# Mutating a minibinder against an IPT/TIG domain-containing protein

The target is an IPT/TIG domain-containing protein from Rubrobacteraceae.

Target sequence: MSRRRRRRGPGSAKGRNRGGPRRRILITSASPTGEVKGPGTTIQAFVEAMDGSYLSRHDIDVYLDGQDMRFSYGRSSGRLTCSTGSLSSGTHTVEVEAYTEDDNGNSKTGRKRWTFMIKK

Starting binder sequence: NELEEQERRGSQLRARLIRFYKHLLRALRALARQARDPEERAFYKRQHEYYFEISEELVDLDERLEEEARRRRRRQ

Folding the sequences together gives this model.
Amino acid sequence: MSRRRRRRGPGSAKGRNRGGPRRRILITSASPTGEVKGPGTTIQAFVEAMDGSYLSRHDIDVYLDGQDMRFSYGRSSGRLTCSTGSLSSGTHTVEVEAYTEDDNGNSKTGRKRWTFMIKK
Amino acid sequence: NELEEQERRGSQLRARLIRFYKHLLRALRALARQARDPEERAFYKRQHEYYFEISEELVDLDERLEEEARRRRRRQ
């Protein structure tokens, strides 16, 4: 009778939100954003399409101080991680860009830039 | 030493290949979108699926090799 009584995760809400002005990819929970005790850090963010569709690592670029970076991306979780290795002291700039298309060719995009500081 | 140099060259090659496949996959998606003929569109979608799997295997391999290299350097 009551199959809806199971506690379903928010996955069933994916793709229902059409309130955004465009097909946006949200880049949230960006870290680090403050001082980091060096020598390096792990850059993290969540990268998720607003319509609830999945992205792949091929849809995403990560730049650190303008340089292409290796990163890992979990399709189901939307979690991006990027180990930096050793960095010079001072301010570093991260940029994450995401681009894909839906089945009709409509663009979905997102971009976020932030900074953190390495203190050795 | 030669082992460390080989690791660096291999790592650089893998990074370039991963970047190449990213561009290829984007191009194949665009070609599928531009195709007016349904058979041509299907061809580009199949090519995209094919190279997508190859690229996924390459990235998985790269992650393993990079982790192994880090472990070796710590033991030394």

Every structure and binding outcome here is a computed prediction, and none comes from an experiment.

## Round 1: Ala15Thr

Ala15Thr, in the binder's first helix, gives a predicted loss, so the starting design remains the baseline. Ala15 only grazes the target's Arg70, yet with threonine the binder cannot be placed reliably. A branched side chain may crowd this spot or suit the helix less well.

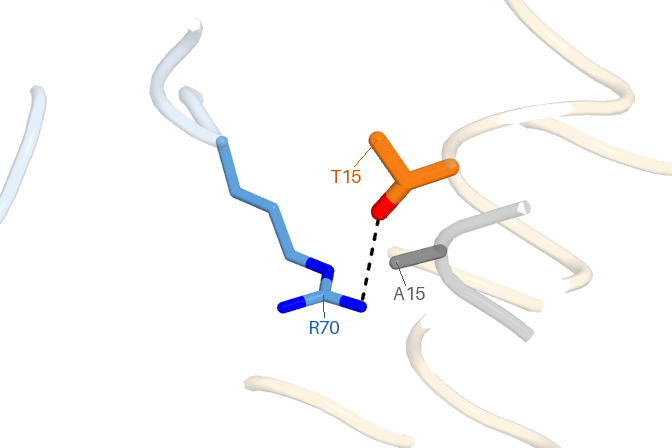
Ala15Thr beside target Arg70, with the old side chain gray, the new one orange and the target blue. Dashes in these pictures mark polar contacts in a single prediction; the description keeps to bonds found in a majority of the models.

## Round 2: Ser55Tyr and Glu56Asp

Ser55Tyr and Glu56Asp, in the second helix, bring a predicted loss and are dropped. In the baseline, Ser55 brushes target His58, while Glu56 hydrogen-bonds to that histidine and forms a salt bridge with target Arg57. The variant's placement is uncertain. Aspartate may be too short to reach these partners, or tyrosine too bulky to fit.

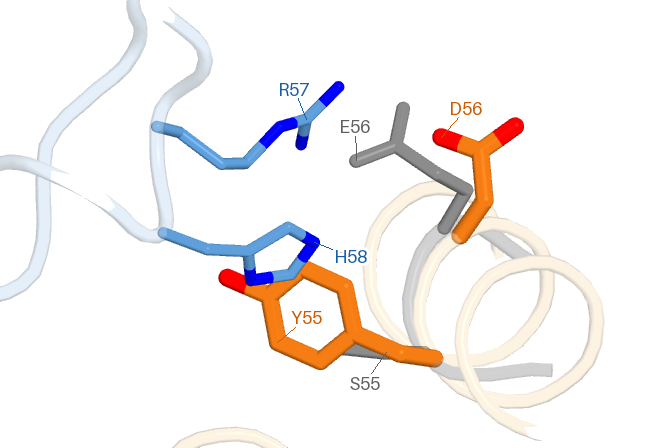
Ser55Tyr and Glu56Asp overlaid on the baseline pose, with target Arg57 and His58.

## Round 3: Val59Ala

Val59Ala yields a predicted gain and becomes the baseline. Both side chains rest against target Arg57 from the second helix, so the contacts alone do not explain the gain. Alanine favors helices more than valine does, and may also leave the arginine more room.

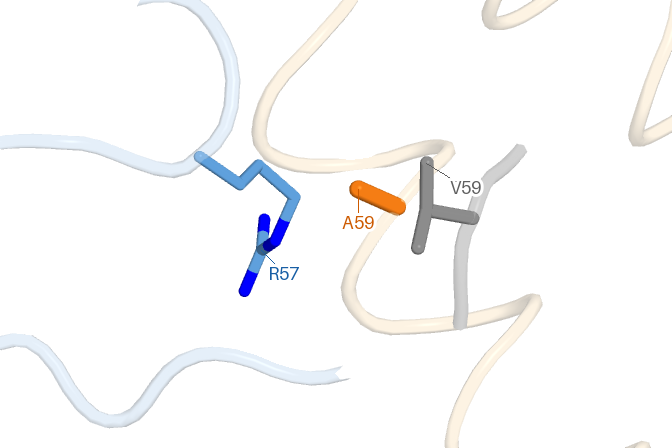
Val59Ala next to target Arg57.

## Round 4: His48Tyr and Glu49Ala

Together, His48Tyr and Glu49Ala produce a predicted gain, and both carry forward. Neither of these second-helix positions touches the target consistently, before or after. The benefit may be indirect, perhaps a steadier helix, and cannot be assigned to either mutation.

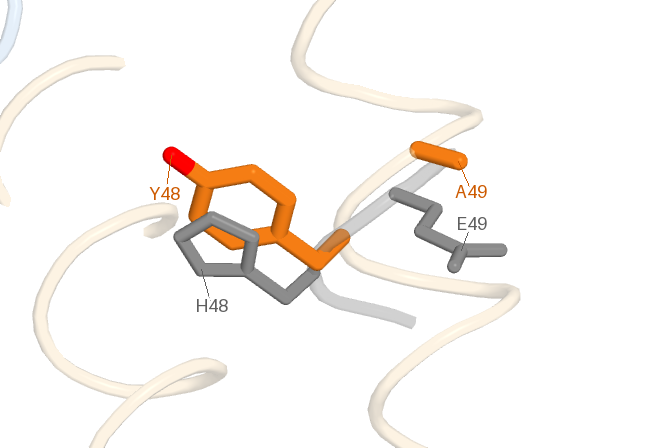
His48Tyr and Glu49Ala, with no target residue near enough to draw.

## Round 5: Glu5Arg, Gln12Pro and Phe52Glu

Glu5Arg, Gln12Pro and Phe52Glu cause a large predicted loss, and the baseline stands. Binder Phe52 lies against target Ser56 and His58, whereas glutamate keeps only His58. Hydrogen bonds from binder Ser11 to target Arg70 and from binder Glu56 to target His58 also disappear. Positions 5 and 12 make no lasting target contact, though proline could distort the first helix.

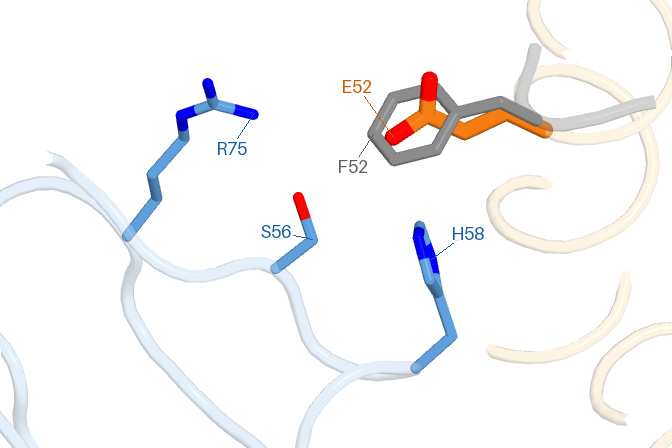
Phe52Glu with target Ser56, His58 and Arg75.

## Round 6: Glu63Leu and Arg74Ala

Glu63Leu with Arg74Ala leaves predicted binding about level, so neither is kept. Binder Glu63 forms a salt bridge with target Arg57 and a hydrogen bond with target Ser72. Leucine instead nestles against target Phe71 and Ser72, possibly an even trade of polar bonds for nonpolar contact. Position 74 stays out of the interface.

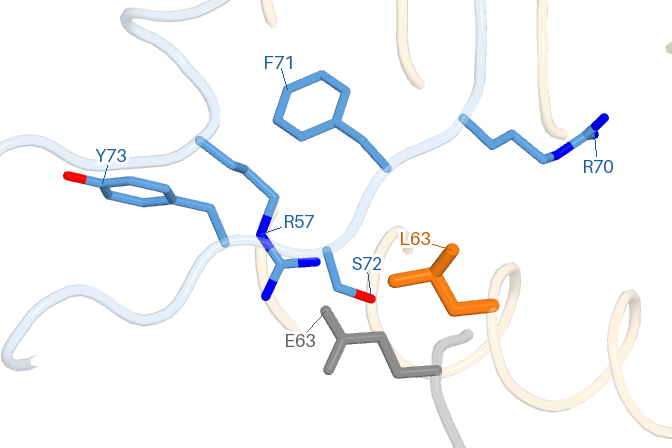
Glu63Leu among target Arg57, Arg70, Phe71, Ser72 and Tyr73.

## Round 7: Leu25Tyr, Glu56Gln and Asp62Gln

Combining Leu25Tyr, Glu56Gln and Asp62Gln leads to a large predicted loss, and the set is discarded. Binder Leu25 leans on target His58, while binder Glu56 and Asp62 pair with target Arg57 and Arg70, respectively. No dependable binding mode emerges, plausibly because neutral glutamines cannot form those salt bridges or because tyrosine crowds the histidine.

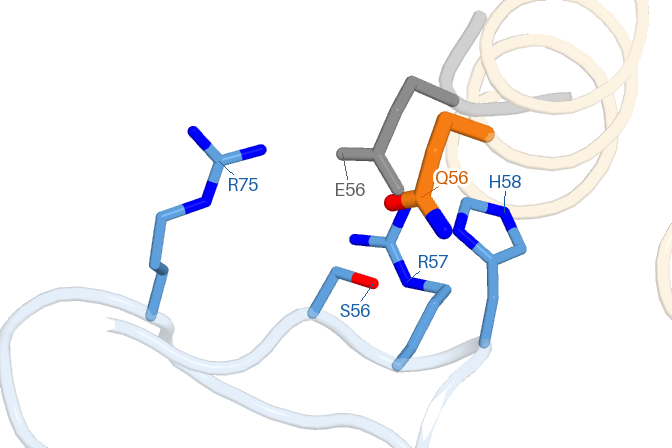
Glu56Gln overlaid on the baseline pose, with target Ser56, Arg57, His58 and Arg75.

## Round 8: Ile18Val and Ala35Ser

Ile18Val and Ala35Ser deliver a predicted gain and join the baseline. One trims a side chain in the first helix, and the other adds a hydroxyl in the binder's loop. Neither position engages the target steadily in either form, so the contacts leave this result unexplained.

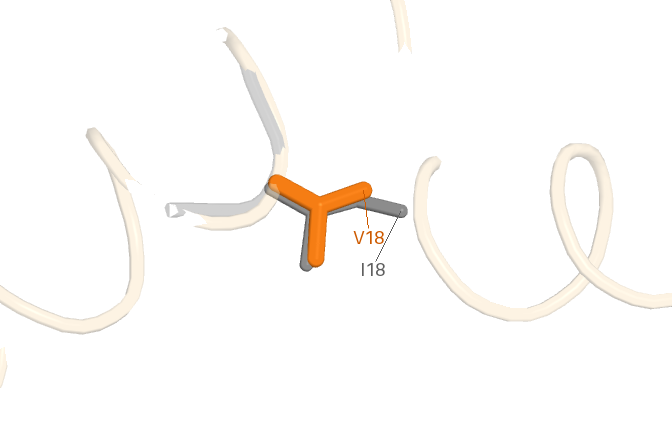
Ile18Val, with no target residue within drawing range.

## Round 9: Leu25His and Glu56Asp

With Leu25His and Glu56Asp, the predicted loss is large and the baseline holds. Both original residues meet target His58, and Glu56 also pairs with target Arg57. The variant has no trustworthy pose. Aspartate preserves the charge, so its shorter reach may matter, as may replacing leucine with a polar ring.

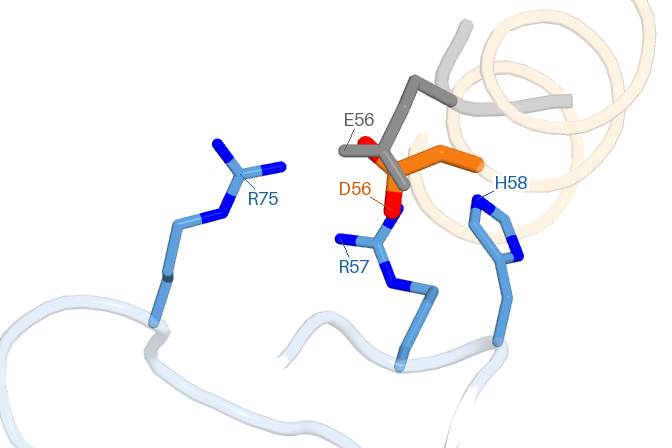
Glu56Asp overlaid on the baseline pose, with target Arg57, His58 and Arg75.

## Round 10: Arg71Ala

Arg71Ala makes essentially no difference to predicted binding and is not adopted. Neither residue, late in the binder's second helix, holds a contact with the target, which suggests that this side chain contributes little.

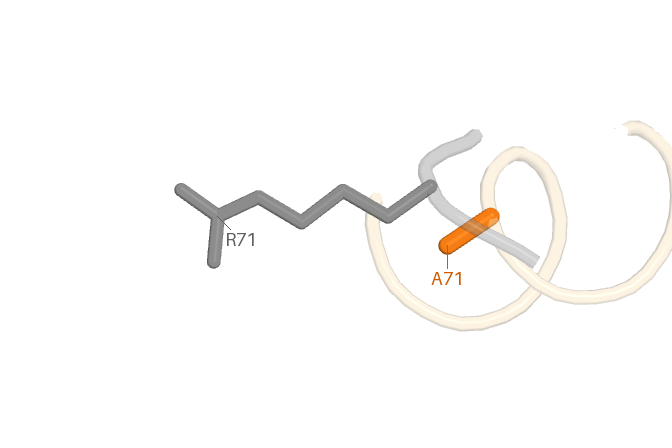
Arg71Ala, with no target residue close enough to show.

## Round 11: Leu25Ser and Ser55Lys

Leu25Ser and Ser55Lys incur a large predicted loss and are set aside. In the current baseline, target His58 touches binder Leu25 and hydrogen-bonds with binder Ser55. The variant cannot be positioned with confidence. Serine at 25 probably offers too little nonpolar surface, and lysine may bring unwelcome bulk and positive charge near target Arg57.

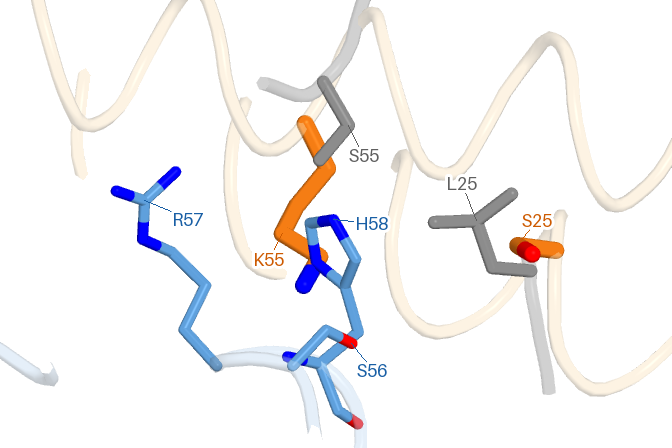
Leu25Ser and Ser55Lys overlaid on the baseline pose, with target Ser56, Arg57 and His58.

## Round 12: Arg8Glu, Phe52Glu and Glu67Ala

For Arg8Glu, Phe52Glu and Glu67Ala, the result is a predicted loss, leaving the baseline intact. Binder Glu52 touches and hydrogen-bonds to target His58 but gives up target Ser56. The histidine also gains a hydrogen bond from binder Tyr48 and loses that from Ser55. Positions 8 and 67 have no stable target partner. The new polar bonds may be poor compensation for the aromatic ring.

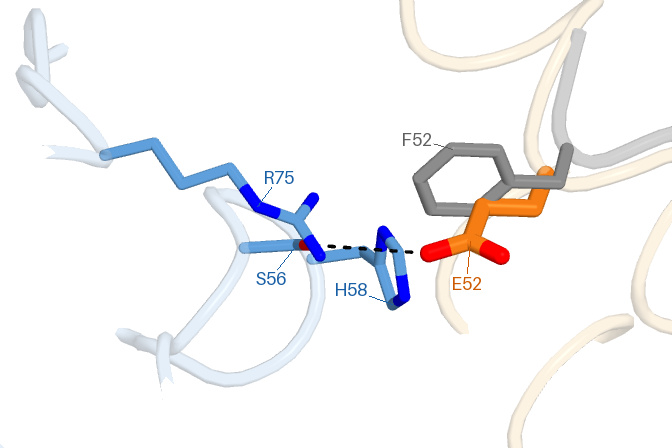
Phe52Glu near target Ser56, His58 and Arg75.

## Round 13: Glu56Asp and Asp62Asn

Glu56Asp and Asp62Asn result in a large predicted loss and go no further. The first shortens the acid that reaches target Arg57 and His58, and the second neutralizes a partner of target Arg70. The modelled complex becomes unreliable, suggesting that even conservative mutations can upset salt bridges, which depend on both reach and charge.

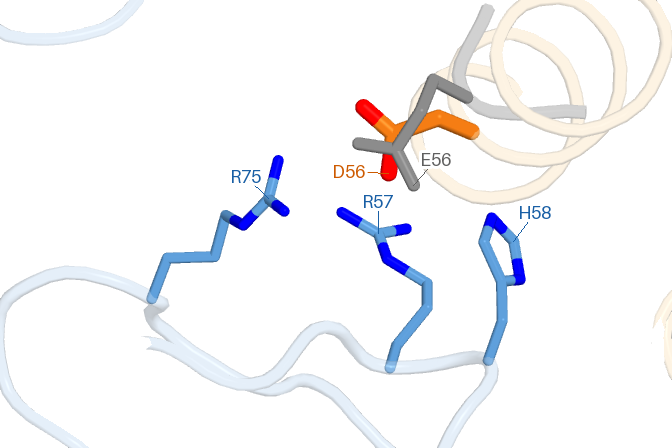
Glu56Asp with target Arg57, His58 and Arg75.

## Round 14: Arg14Gln, Leu25Thr and Ser55Tyr

Arg14Gln, Leu25Thr and Ser55Tyr add up to a large predicted loss, so none is retained. Glutamine removes a positive charge close to target Arg70, which should ease repulsion. However, the other mutations replace Leu25 and Ser55, both partners of target His58. Disturbing that fit may be why no convincing pose is found.

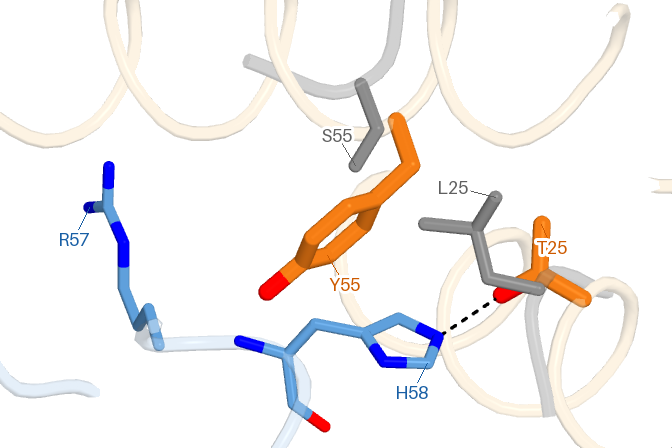
Leu25Thr and Ser55Tyr around target Arg57 and His58.

## Round 15: Arg14Tyr and Asp62Arg

Arg14Tyr paired with Asp62Arg shows a large predicted loss, and the baseline is unchanged. Tyrosine removes a like charge near target Arg70, but Asp62Arg introduces another in place of a salt bridge. The binder's position becomes uncertain. Charge reversal is the likelier cause, although it is not tested alone.

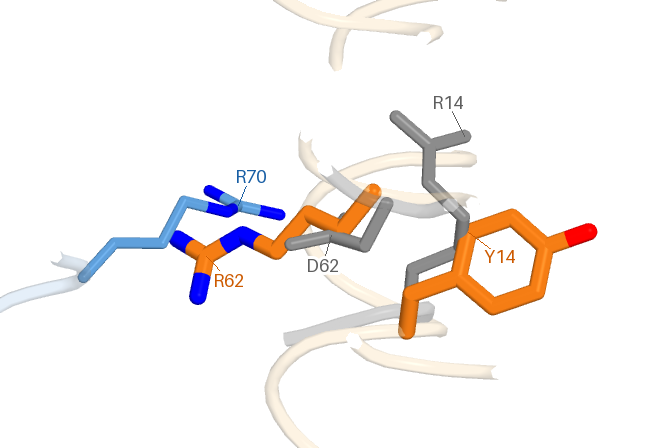
Arg14Tyr and Asp62Arg overlaid on the baseline pose, with target Arg70.

## Round 16: Gln34Asp, Glu63Leu and Glu68Gln

Gln34Asp, Glu63Leu and Glu68Gln bring a predicted gain and form the new baseline. Leu63 exchanges a hydrogen bond to target Ser72 for contact with target Phe71, while still touching the serine. Binder positions 34 and 68 have no persistent target contact. Elsewhere, binder Arg33 settles against target Gly105 and binder Glu56 against target Arg57, while target His58 hydrogen-bonds to binder Tyr48 instead of Ser55 and Glu56.

Unlike in round 6, Glu63 has no salt bridge to surrender. That may make leucine a better trade, though the accompanying mutations could also be responsible.

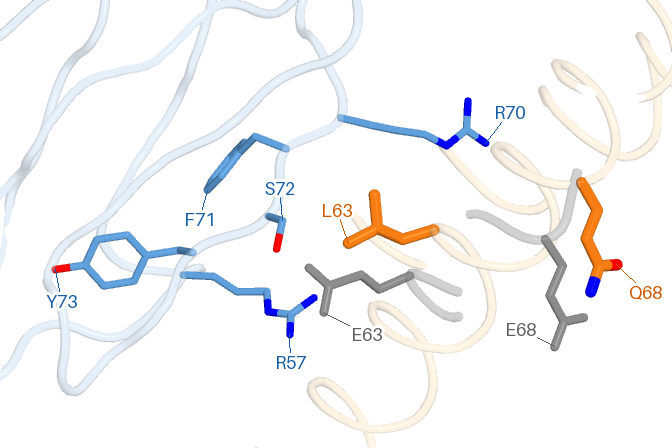
Glu63Leu and Glu68Gln with target Arg57, Arg70, Phe71, Ser72 and Tyr73.

## Round 17: Ala59Trp, Leu63Ser and Glu66Gln

Ala59Trp, Leu63Ser and Glu66Gln give a predicted loss and are not kept. Tryptophan spreads across target Arg57, His58 and Phe71, but Ser63 lets go of target Phe71 and Ser72, and Gln66 touches target Arg70 without the former salt bridge. Contacts around target His58 rearrange, and binder Arg29 loses its hydrogen bond to target Thr100. The larger ring apparently cannot offset these losses, and may itself shift the fit.

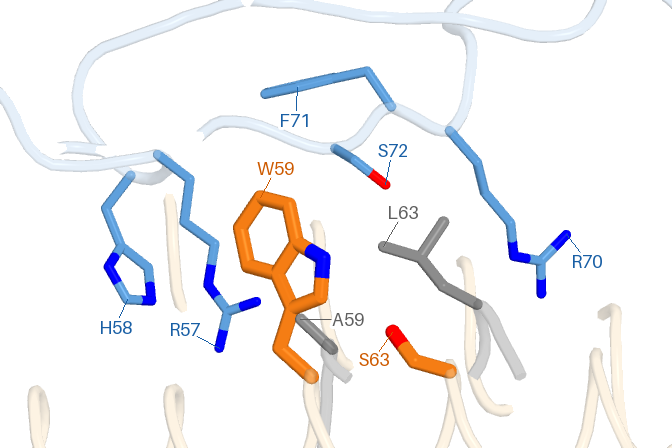
Ala59Trp and Leu63Ser with target Arg57, His58, Arg70, Phe71 and Ser72.

## What the predictions favor

The best design comes from round 16, with a large predicted gain over the start. It carries Ile18Val, Gln34Asp, Ala35Ser, His48Tyr, Glu49Ala, Val59Ala, Glu63Leu and Glu68Gln.

Final binder sequence: NELEEQERRGSQLRARLVRFYKHLLRALRALARDSRDPEERAFYKRQYAYYFEISEELADLDLRLEEQARRRRRRQ

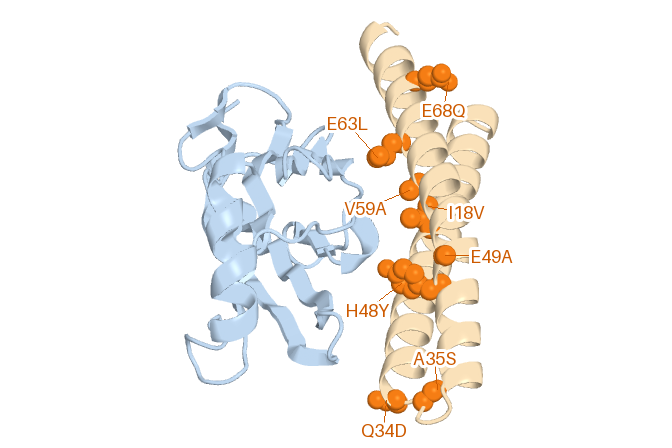
The final complex, with the target pale blue, the binder pale orange and side chains that differ from the start as orange spheres.

The predictions favor complementary charges on both helices. On the first, binder Arg19 pairs with target Asp68, Lys22 and Arg26 with target Asp61, Arg29 with target Asp59, and Arg33 with target Glu101. Binder Ser11 hydrogen-bonds to target Arg70. These roles rest on the modelled structure, since no round mutates them. On the second helix, binder Glu56 and Asp60 meet target Arg57, while Asp62 and Glu66 meet target Arg70.

Around target His58, the favored binder has nonpolar Leu25, aromatic Tyr48 and Phe52, and a small serine at 55. Alanine is preferred to valine at 59, and leucine at 63 suits target Phe71 in the final combination.

The predictions argue against shortening or neutralizing binder Glu56, removing the negative charge at 62 or 66, replacing Leu25 or Phe52 with more polar residues, enlarging Ser55, and placing threonine at 15 or proline at 12. Except for Ala15Thr, these warnings come from combined mutations, so each individual cost remains an inference.